The target was human prolyl hydroxylase EGLN3.

Target sequence: MPLGHIMRLDLEKIALEYIVPCLHEVGFCYLDNFLGEVVGDCVLERVKQLHCTGALRDGQLAGPRAGVSKRHLRGDQITWIGGNEEGCEAISFLLSLIDRLVLYCGSRLGKYYVKERSKAMVACYPGNGTGYVRHVDNPNGDGRCITCIYYLNKNWDAKLHGGILRIFPEGKSFIADVEPIFDRLLFFWSDRRNPHEVQPSYATRYAMTVWYFDAEERAEAKKKFRNLTRKTESALTED

Starting minibinder: SEEELREIERRIRELLEEVRRGGHTRHYRLLLRVFRKLAKARDLEGLQFLHDVVEVNLEIARREQ

The predicted pose of the binder on its target:
Amino acid sequence: MPLGHIMRLDLEKIALEYIVPCLHEVGFCYLDNFLGEVVGDCVLERVKQLHCTGALRDGQLAGPRAGVSKRHLRGDQITWIGGNEEGCEAISFLLSLIDRLVLYCGSRLGKYYVKERSKAMVACYPGNGTGYVRHVDNPNGDGRCITCIYYLNKNWDAKLHGGILRIFPEGKSFIADVEPIFDRLLFFWSDRRNPHEVQPSYATRYAMTVWYFDAEERAEAKKKFRNLTRKTESALTED
Amino acid sequence: SEEELREIERRIRELLEEVRRGGHTRHYRLLLRVFRKLAKARDLEGLQFLHDVVEVNLEIARREQ
């Protein structure tokens, strides 16, 4: 049993010898069989529970004031999970492992210095032929530098079920297709280097996304947001 | 093998007890549930993976001292 073994989950080695080189050379990478079936099933179980109890809502476009859902642009339903909620122990565990991977990447993320991340965005495409149009996660400096997606879909056949994440790496002559298969963990740079789309999905498609923030860019983005909010509130008050 | 199953189960029980004593009770309950399922199924490969998972959890906890 050579792999069962010794260090299938050597997070430092994975970060330094695989994730870091791939991010710099290609701009994305993924790991299969990250949690194993049993632990991965615990995550999927909770995500299905969130879905079946009505906790997911139509995904919103960026911008805190809009709150507008535009299903023709993105067809997922989402909720935000921090990990400390009752019943979210498996999600919390997954987040702790991803956090450790990013921590081991450390100062080797180019100019980025990661000090914080988002809550987990739990997402479901219901399988009605909707997807997510080609977009960039962070086109305008909102602080996000790494997008991390954990996929939860068993027995996924992309020809039948669709739902491929298609990445168009900037400046490359190739397109990358990533199937949303169970227990796959995907990393990619969040900025304009990786435009991507979710092709139409014809079965229930679950994923969980976390964004990691560059400390400097995030601080600047928060400052800009506070200034904009203050101006909006002042204008309303003066009426 | 039966001997391998018995040994890996013993090692996981020891690590899980350390997790419990360390105060990480939200992950302890999860990991214990997973352990019981794998042990019942006699899934040696799954148990070997779980051992690594629990060890990583403890490594994280130790660094928080």

All structures, and all effects of mutation on binding, were computed rather than measured.

The first mutant carried L31V in helix 2 of the binder. The starting design had no reliably modelled binding mode, so the partners of L31 were unknown. The predicted verdict was a loss. The mutant could not be placed with confidence either, leaving no contacts to explain the result.

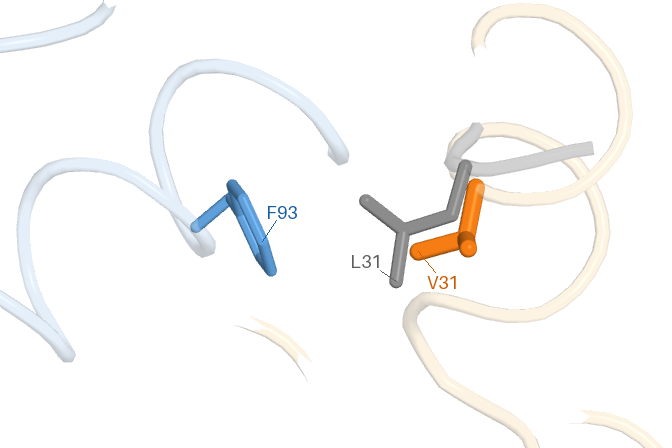
L31V near target F93, with the old side chain in gray, the new one in orange and target residues in blue. The close-ups each come from a single predicted structure, whose polar contacts are dashed; the discussion ignores those that don't recur across predictions.

N57F and I60Q were made together in helix 3, again at positions with no known partners. This mutant was predicted to bind less well than the starting design. Its placement remained uncertain, and the effects of adding a ring and removing an aliphatic side chain could not be separated.

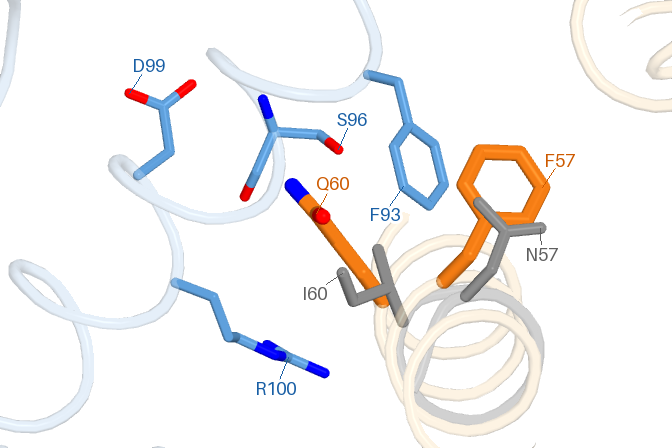
N57F and I60Q with target F93, S96, D99 and R100.

N57F was then made alone in the starting design. The predicted interaction was slightly strengthened, and this mutant became the current lead. A defined complex emerged, with F57 against target F93, plausibly a better partner for a ring than for an amide. By comparison, I60Q appeared to have hurt the preceding mutant.

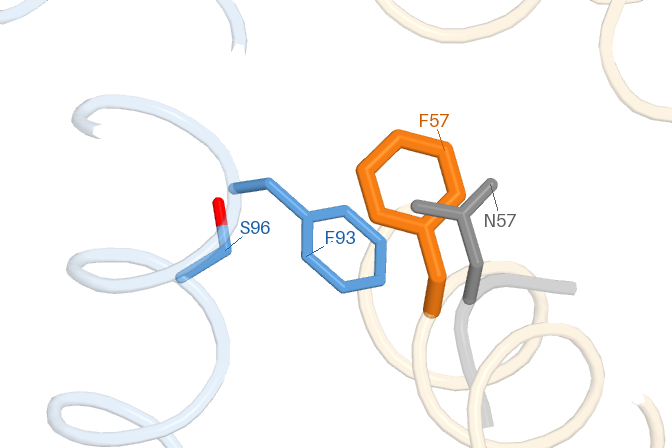
N57F with target F93 and S96.

V53L and I60Q were added to helix 3, where V53 had touched target F93, and I60 target L97 and R100. Predicted affinity increased greatly, and both mutations were carried forward. L53 reached target V39, F93 and L97, while Q60 kept only R100. This mutant differed from the N57F/I60Q pair solely by V53L, which therefore accounted for the gain. In this background, leucine probably fitted the hydrophobic patch better than the shorter valine.

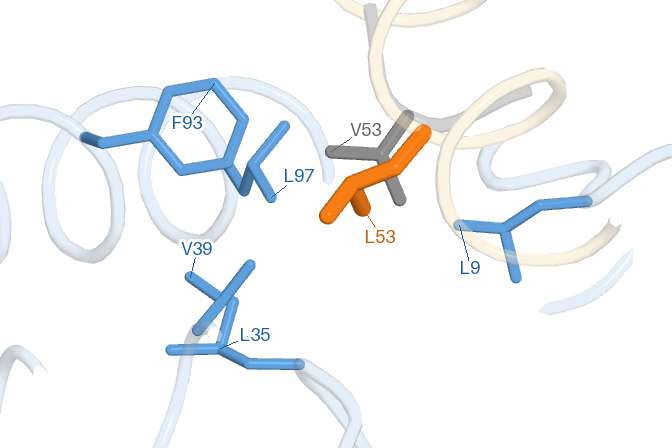
V53L with target L9, L35, V39, F93 and L97.

L53F and F57W enlarged two binder residues that both touched target F93, with L53 also meeting V39 and L97. The modelled hold on the target loosened sharply, and the current lead was kept. No reliable binding mode remained. Crowding was a plausible cause, although this pair alone could not show which ring was responsible.

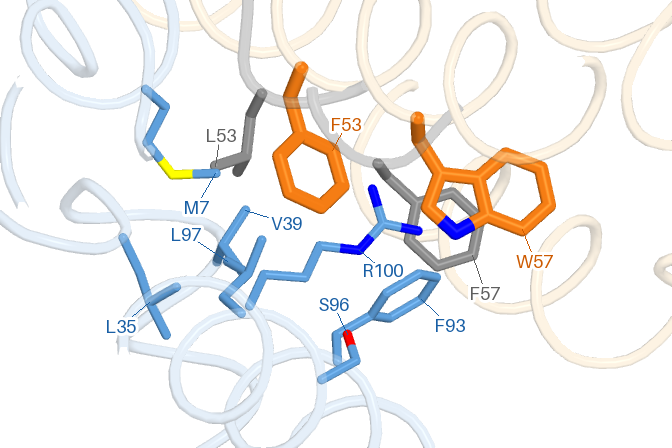
L53F and F57W with target residues including L35, V39, F93 and L97.

Q60D replaced a glutamine that lay against target R100. The computed result was a loss, and the mutation was dropped. D60 nevertheless formed a salt bridge and a backbone hydrogen bond with target R100, and a hydrogen bond with Y104. These contacts did not explain the decline, though the cost of stripping water from a carboxylate may have outweighed them.

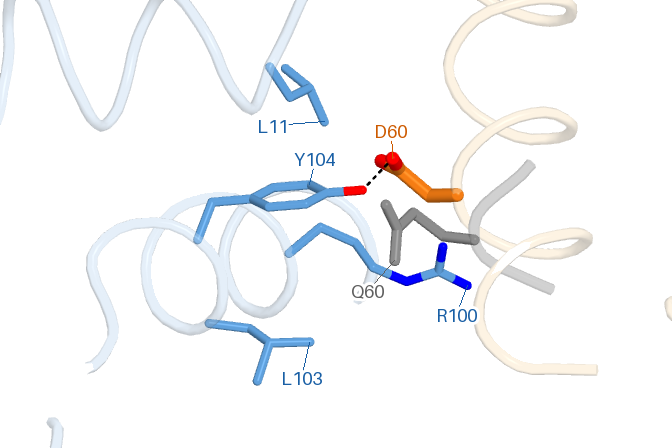
Q60D with target L11, R100, L103 and Y104.

In helix 2, H27N removed a histidine that hydrogen-bonded to target S92 and rested on F93. The mutant was a poorer predicted binder than the current lead. N27 only grazed target E89 and F93, suggesting that the smaller amide could replace neither the ring's packing nor its hydrogen bond. New contacts elsewhere, including a salt bridge from binder R29 to target E89, did not compensate.

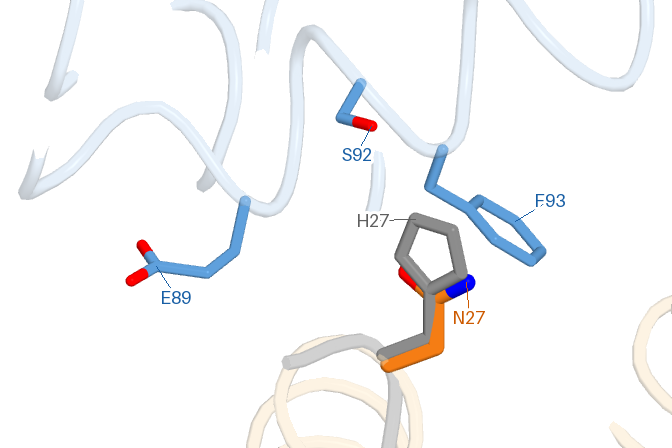
H27N with target E89, S92 and F93.

L58Q altered a helix 3 residue with no persistent target contact. Predicted binding was essentially preserved, and the current lead stood. Q58 merely brushed target R100, consistent with a position outside the main interface. Added contacts from binder E45 and Q48 to the target's N-terminus brought no evident benefit.

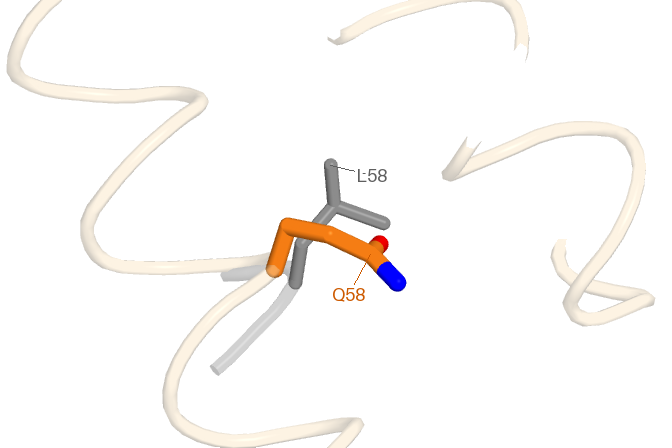
L58Q, with no target residue near enough to be drawn.

L53F was next made alone, at the leucine touching target V39, F93 and L97. Predicted affinity fell steeply, and leucine was retained. The binder again lacked a dependable placement, so this mutation was enough to disrupt the complex without F57W. The patch probably had too little room for a rigid aromatic ring.

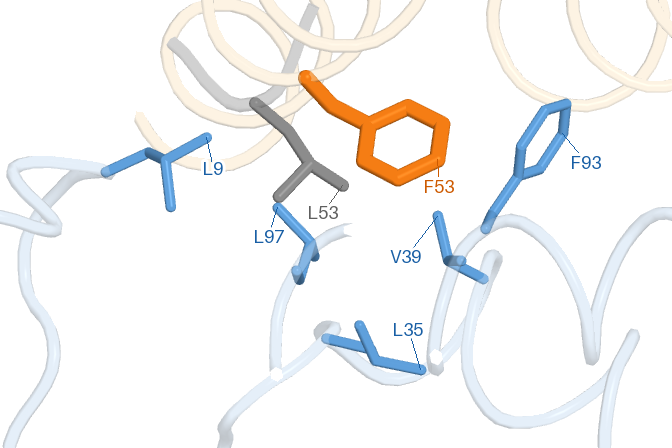
L53F with target L9, L35, V39, F93 and L97.

E4Y changed a helix 1 glutamate that made no lasting contact with the target. The modelled hold was about the same, and the mutation was not kept. Y4 was equally unengaged, which probably explained the indifference. Shifts elsewhere, including a salt bridge from binder D52 to target R8, had little net effect.

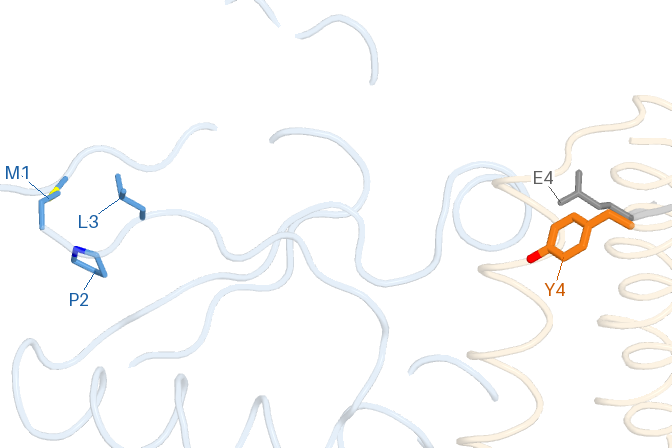
E4Y with target M1, P2 and L3.

Q60K placed a lysine where glutamine had touched target R100. The prediction was a loss, so Q60 stayed. K60 found no stable partner, and binder E59 met target R100 instead. Repulsion from the arginine was plausible, but since aspartate had also fared poorly, the site seemed to disfavor either charge.

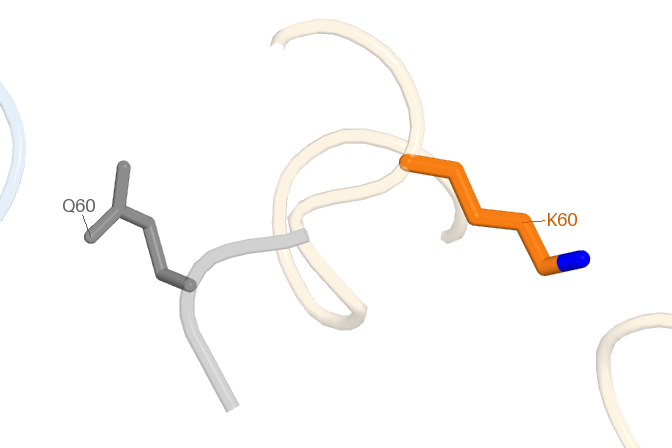
Q60K, with the old binder superimposed on the new pose and no target residue within drawing distance.

F49H replaced a helix 3 phenylalanine that lay against target loop residues L35 and G36. The mutant was predicted to bind far better and became the current lead. H49 contacted target L9 and L35 and hydrogen-bonded to the backbone of F34. Histidine probably suited this loop by combining a flat ring with a polar group for the main chain. Binder D52 also gained a salt bridge to target R8 and a hydrogen bond to the L9 backbone, while binder K37 reached target V38 and binder L30 left target F93.

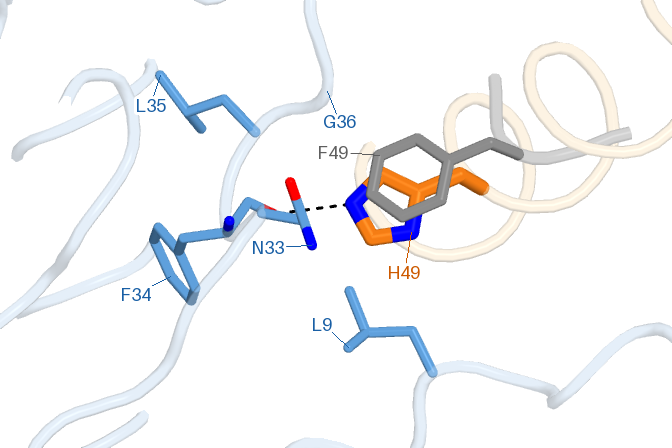
F49H with target L9, N33, F34, L35 and G36.

Q60G removed a side chain that now touched target S96 and hydrogen-bonded to R100. The computed interaction was preserved, and the current lead stood. G60 scarcely reached target R100, and binder D52 lost its bonds to target R8 and L9. The glutamine's contacts thus seemed dispensable, supporting the idea that charge had caused the losses with aspartate and lysine.

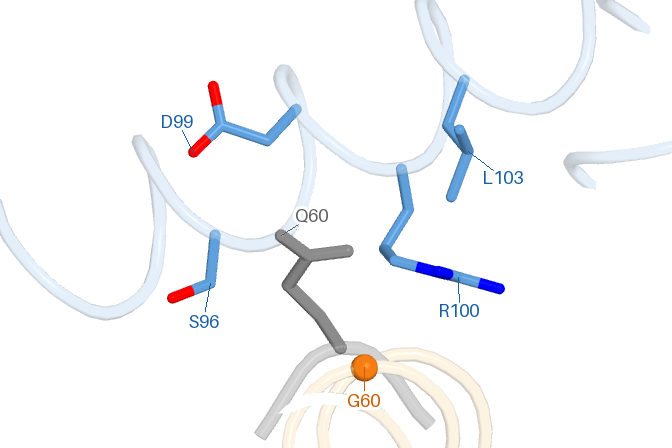
Q60G with target S96, D99, R100 and L103.

Q48E put an acid in helix 3 where glutamine had rested on target I6 and R8. Predicted affinity held, and the mutation was not adopted. E48 made only glancing contact with target M7 and formed no salt bridge with R8, suggesting that this position contributed little.

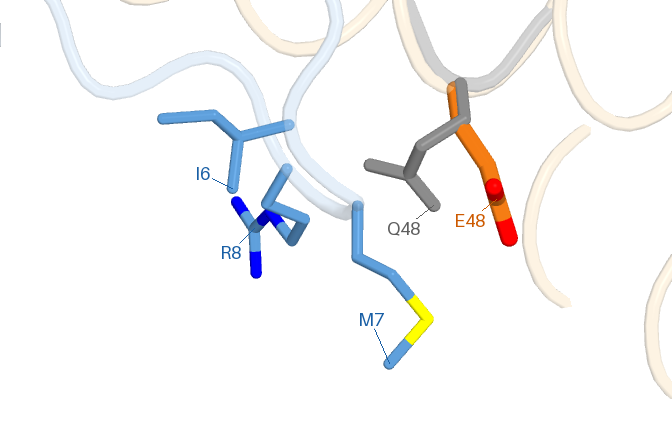
Q48E with target I6, M7 and R8.

E4Y was combined with H27Y. E4 had no steady partner, whereas H27 touched target E89, S92 and F93 and hydrogen-bonded to S92. The predicted hold loosened, and neither mutation was kept. Y27 still engaged target S92 and F93 but lost E89, and Y4 met target L3, G4 and H5. Binder L30, K37 and D52 lost packing against target E89, V38 and R8, respectively. Because E4Y alone had been neutral in an earlier background, the bulkier ring at position 27 was the likelier cause.

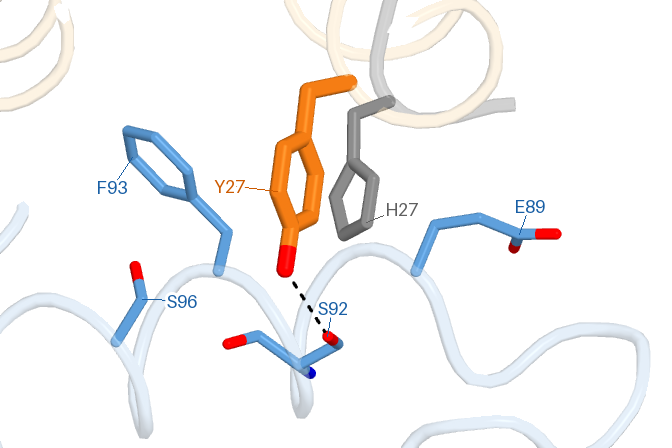
H27Y with target E89, S92, F93 and S96.

D52Q neutralized the helix 3 aspartate that paired with target R8 and hydrogen-bonded to the L9 backbone. The mutant was predicted to bind about as well as the current lead, which was retained. Q52 touched target D10 instead, while binder E7 and I8 gained contacts near the target's N-terminus. Either these offset the lost bonds, or the salt bridge had been worth little.

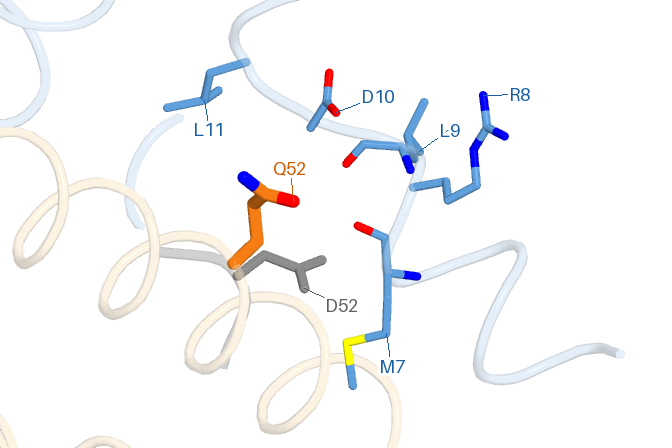
D52Q with target M7, R8, L9, D10 and L11.

H49R and L53A changed two residues that both touched target L9 and L35, with H49 also bonding to the target's F34 backbone and L53 meeting its F93 and L97. Modelled binding was maintained, and the current lead stayed. R49 kept target L9 and L35 and hydrogen-bonded to the backbones of I6, M7 and N33, whereas A53 reached only F93. Arginine's bonds may have balanced the lost packing, but neither mutation was tested alone.

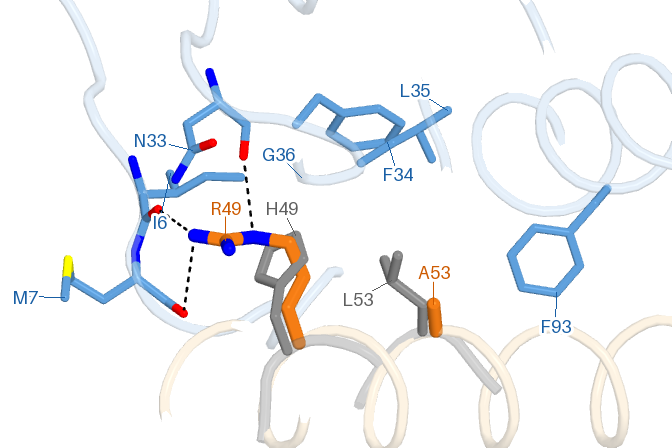
H49R and L53A with target residues including I6, M7, N33, L35 and F93.

L53A was also paired with V54M, shortening the same leucine and replacing a neighboring valine that only skimmed target F93. Predicted affinity was about unchanged, and the pair was not carried forward. A53 again kept only target F93, and M54 remained marginal. The contacts did not explain this tolerance, although leucine may have mattered less once position 49 was bonded to the target backbone.

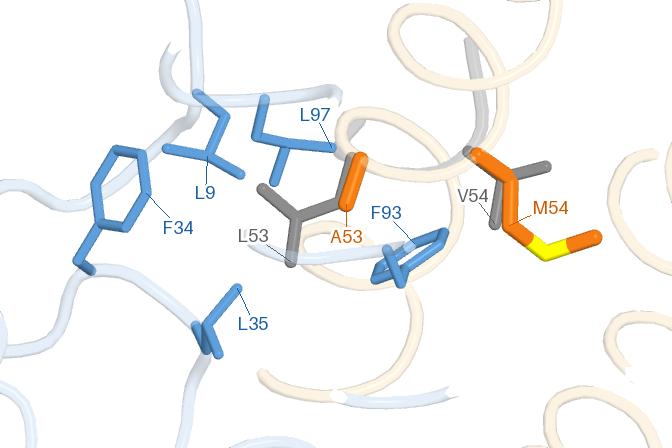
L53A and V54M with target L9, F34, L35, F93 and L97.

The best design overall carried F49H, V53L, N57F and I60Q, and was predicted to bind far better than the starting design, through a confidently modelled interface.

Final sequence: SEEELREIERRIRELLEEVRRGGHTRHYRLLLRVFRKLAKARDLEGLQHLHDLVEVFLEQARREQ

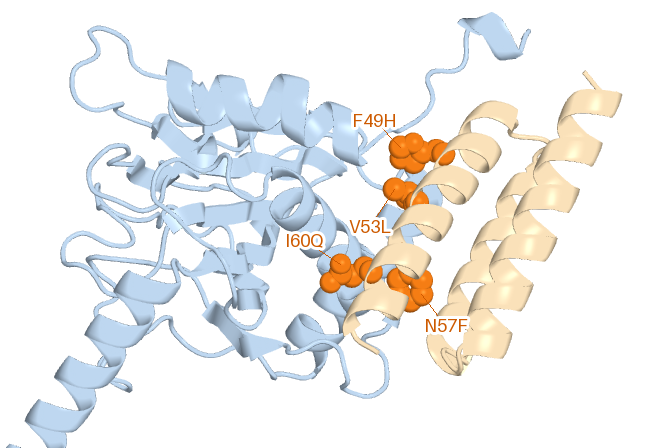
The final complex, with the target in pale blue, the binder in pale orange and side chains differing from the start as orange spheres.

Taken together, the predictions favored a binder whose helices 2 and 3 covered the hydrophobic surface around target L35, V39, F93 and L97. The large gains came from leucine at binder position 53 and histidine at position 49. Position 49 appeared to suit a side chain that could both pack and hydrogen-bond to the target backbone, as arginine also did. With such a residue present, alanine at 53 was tolerated in double mutants. Phenylalanine at 57 gave a slight benefit against target F93, and histidine was the preferred residue at 27, beside target S92 and F93.

Around this core, binder R26 paired with target E89, binder D52 and E55 with target R8, and binder E59 with target R100, although D52 was replaceable and the others were not varied. The substitutions tried at binder positions 4, 48 and 58 made little difference on their own. The predictions disfavored phenylalanine at 53, aspartate or lysine at 60, asparagine and probably tyrosine at 27, and, in the starting background, valine at 31. Additional salt bridges or contacts with the target's N-terminus did not by themselves signal stronger predicted binding.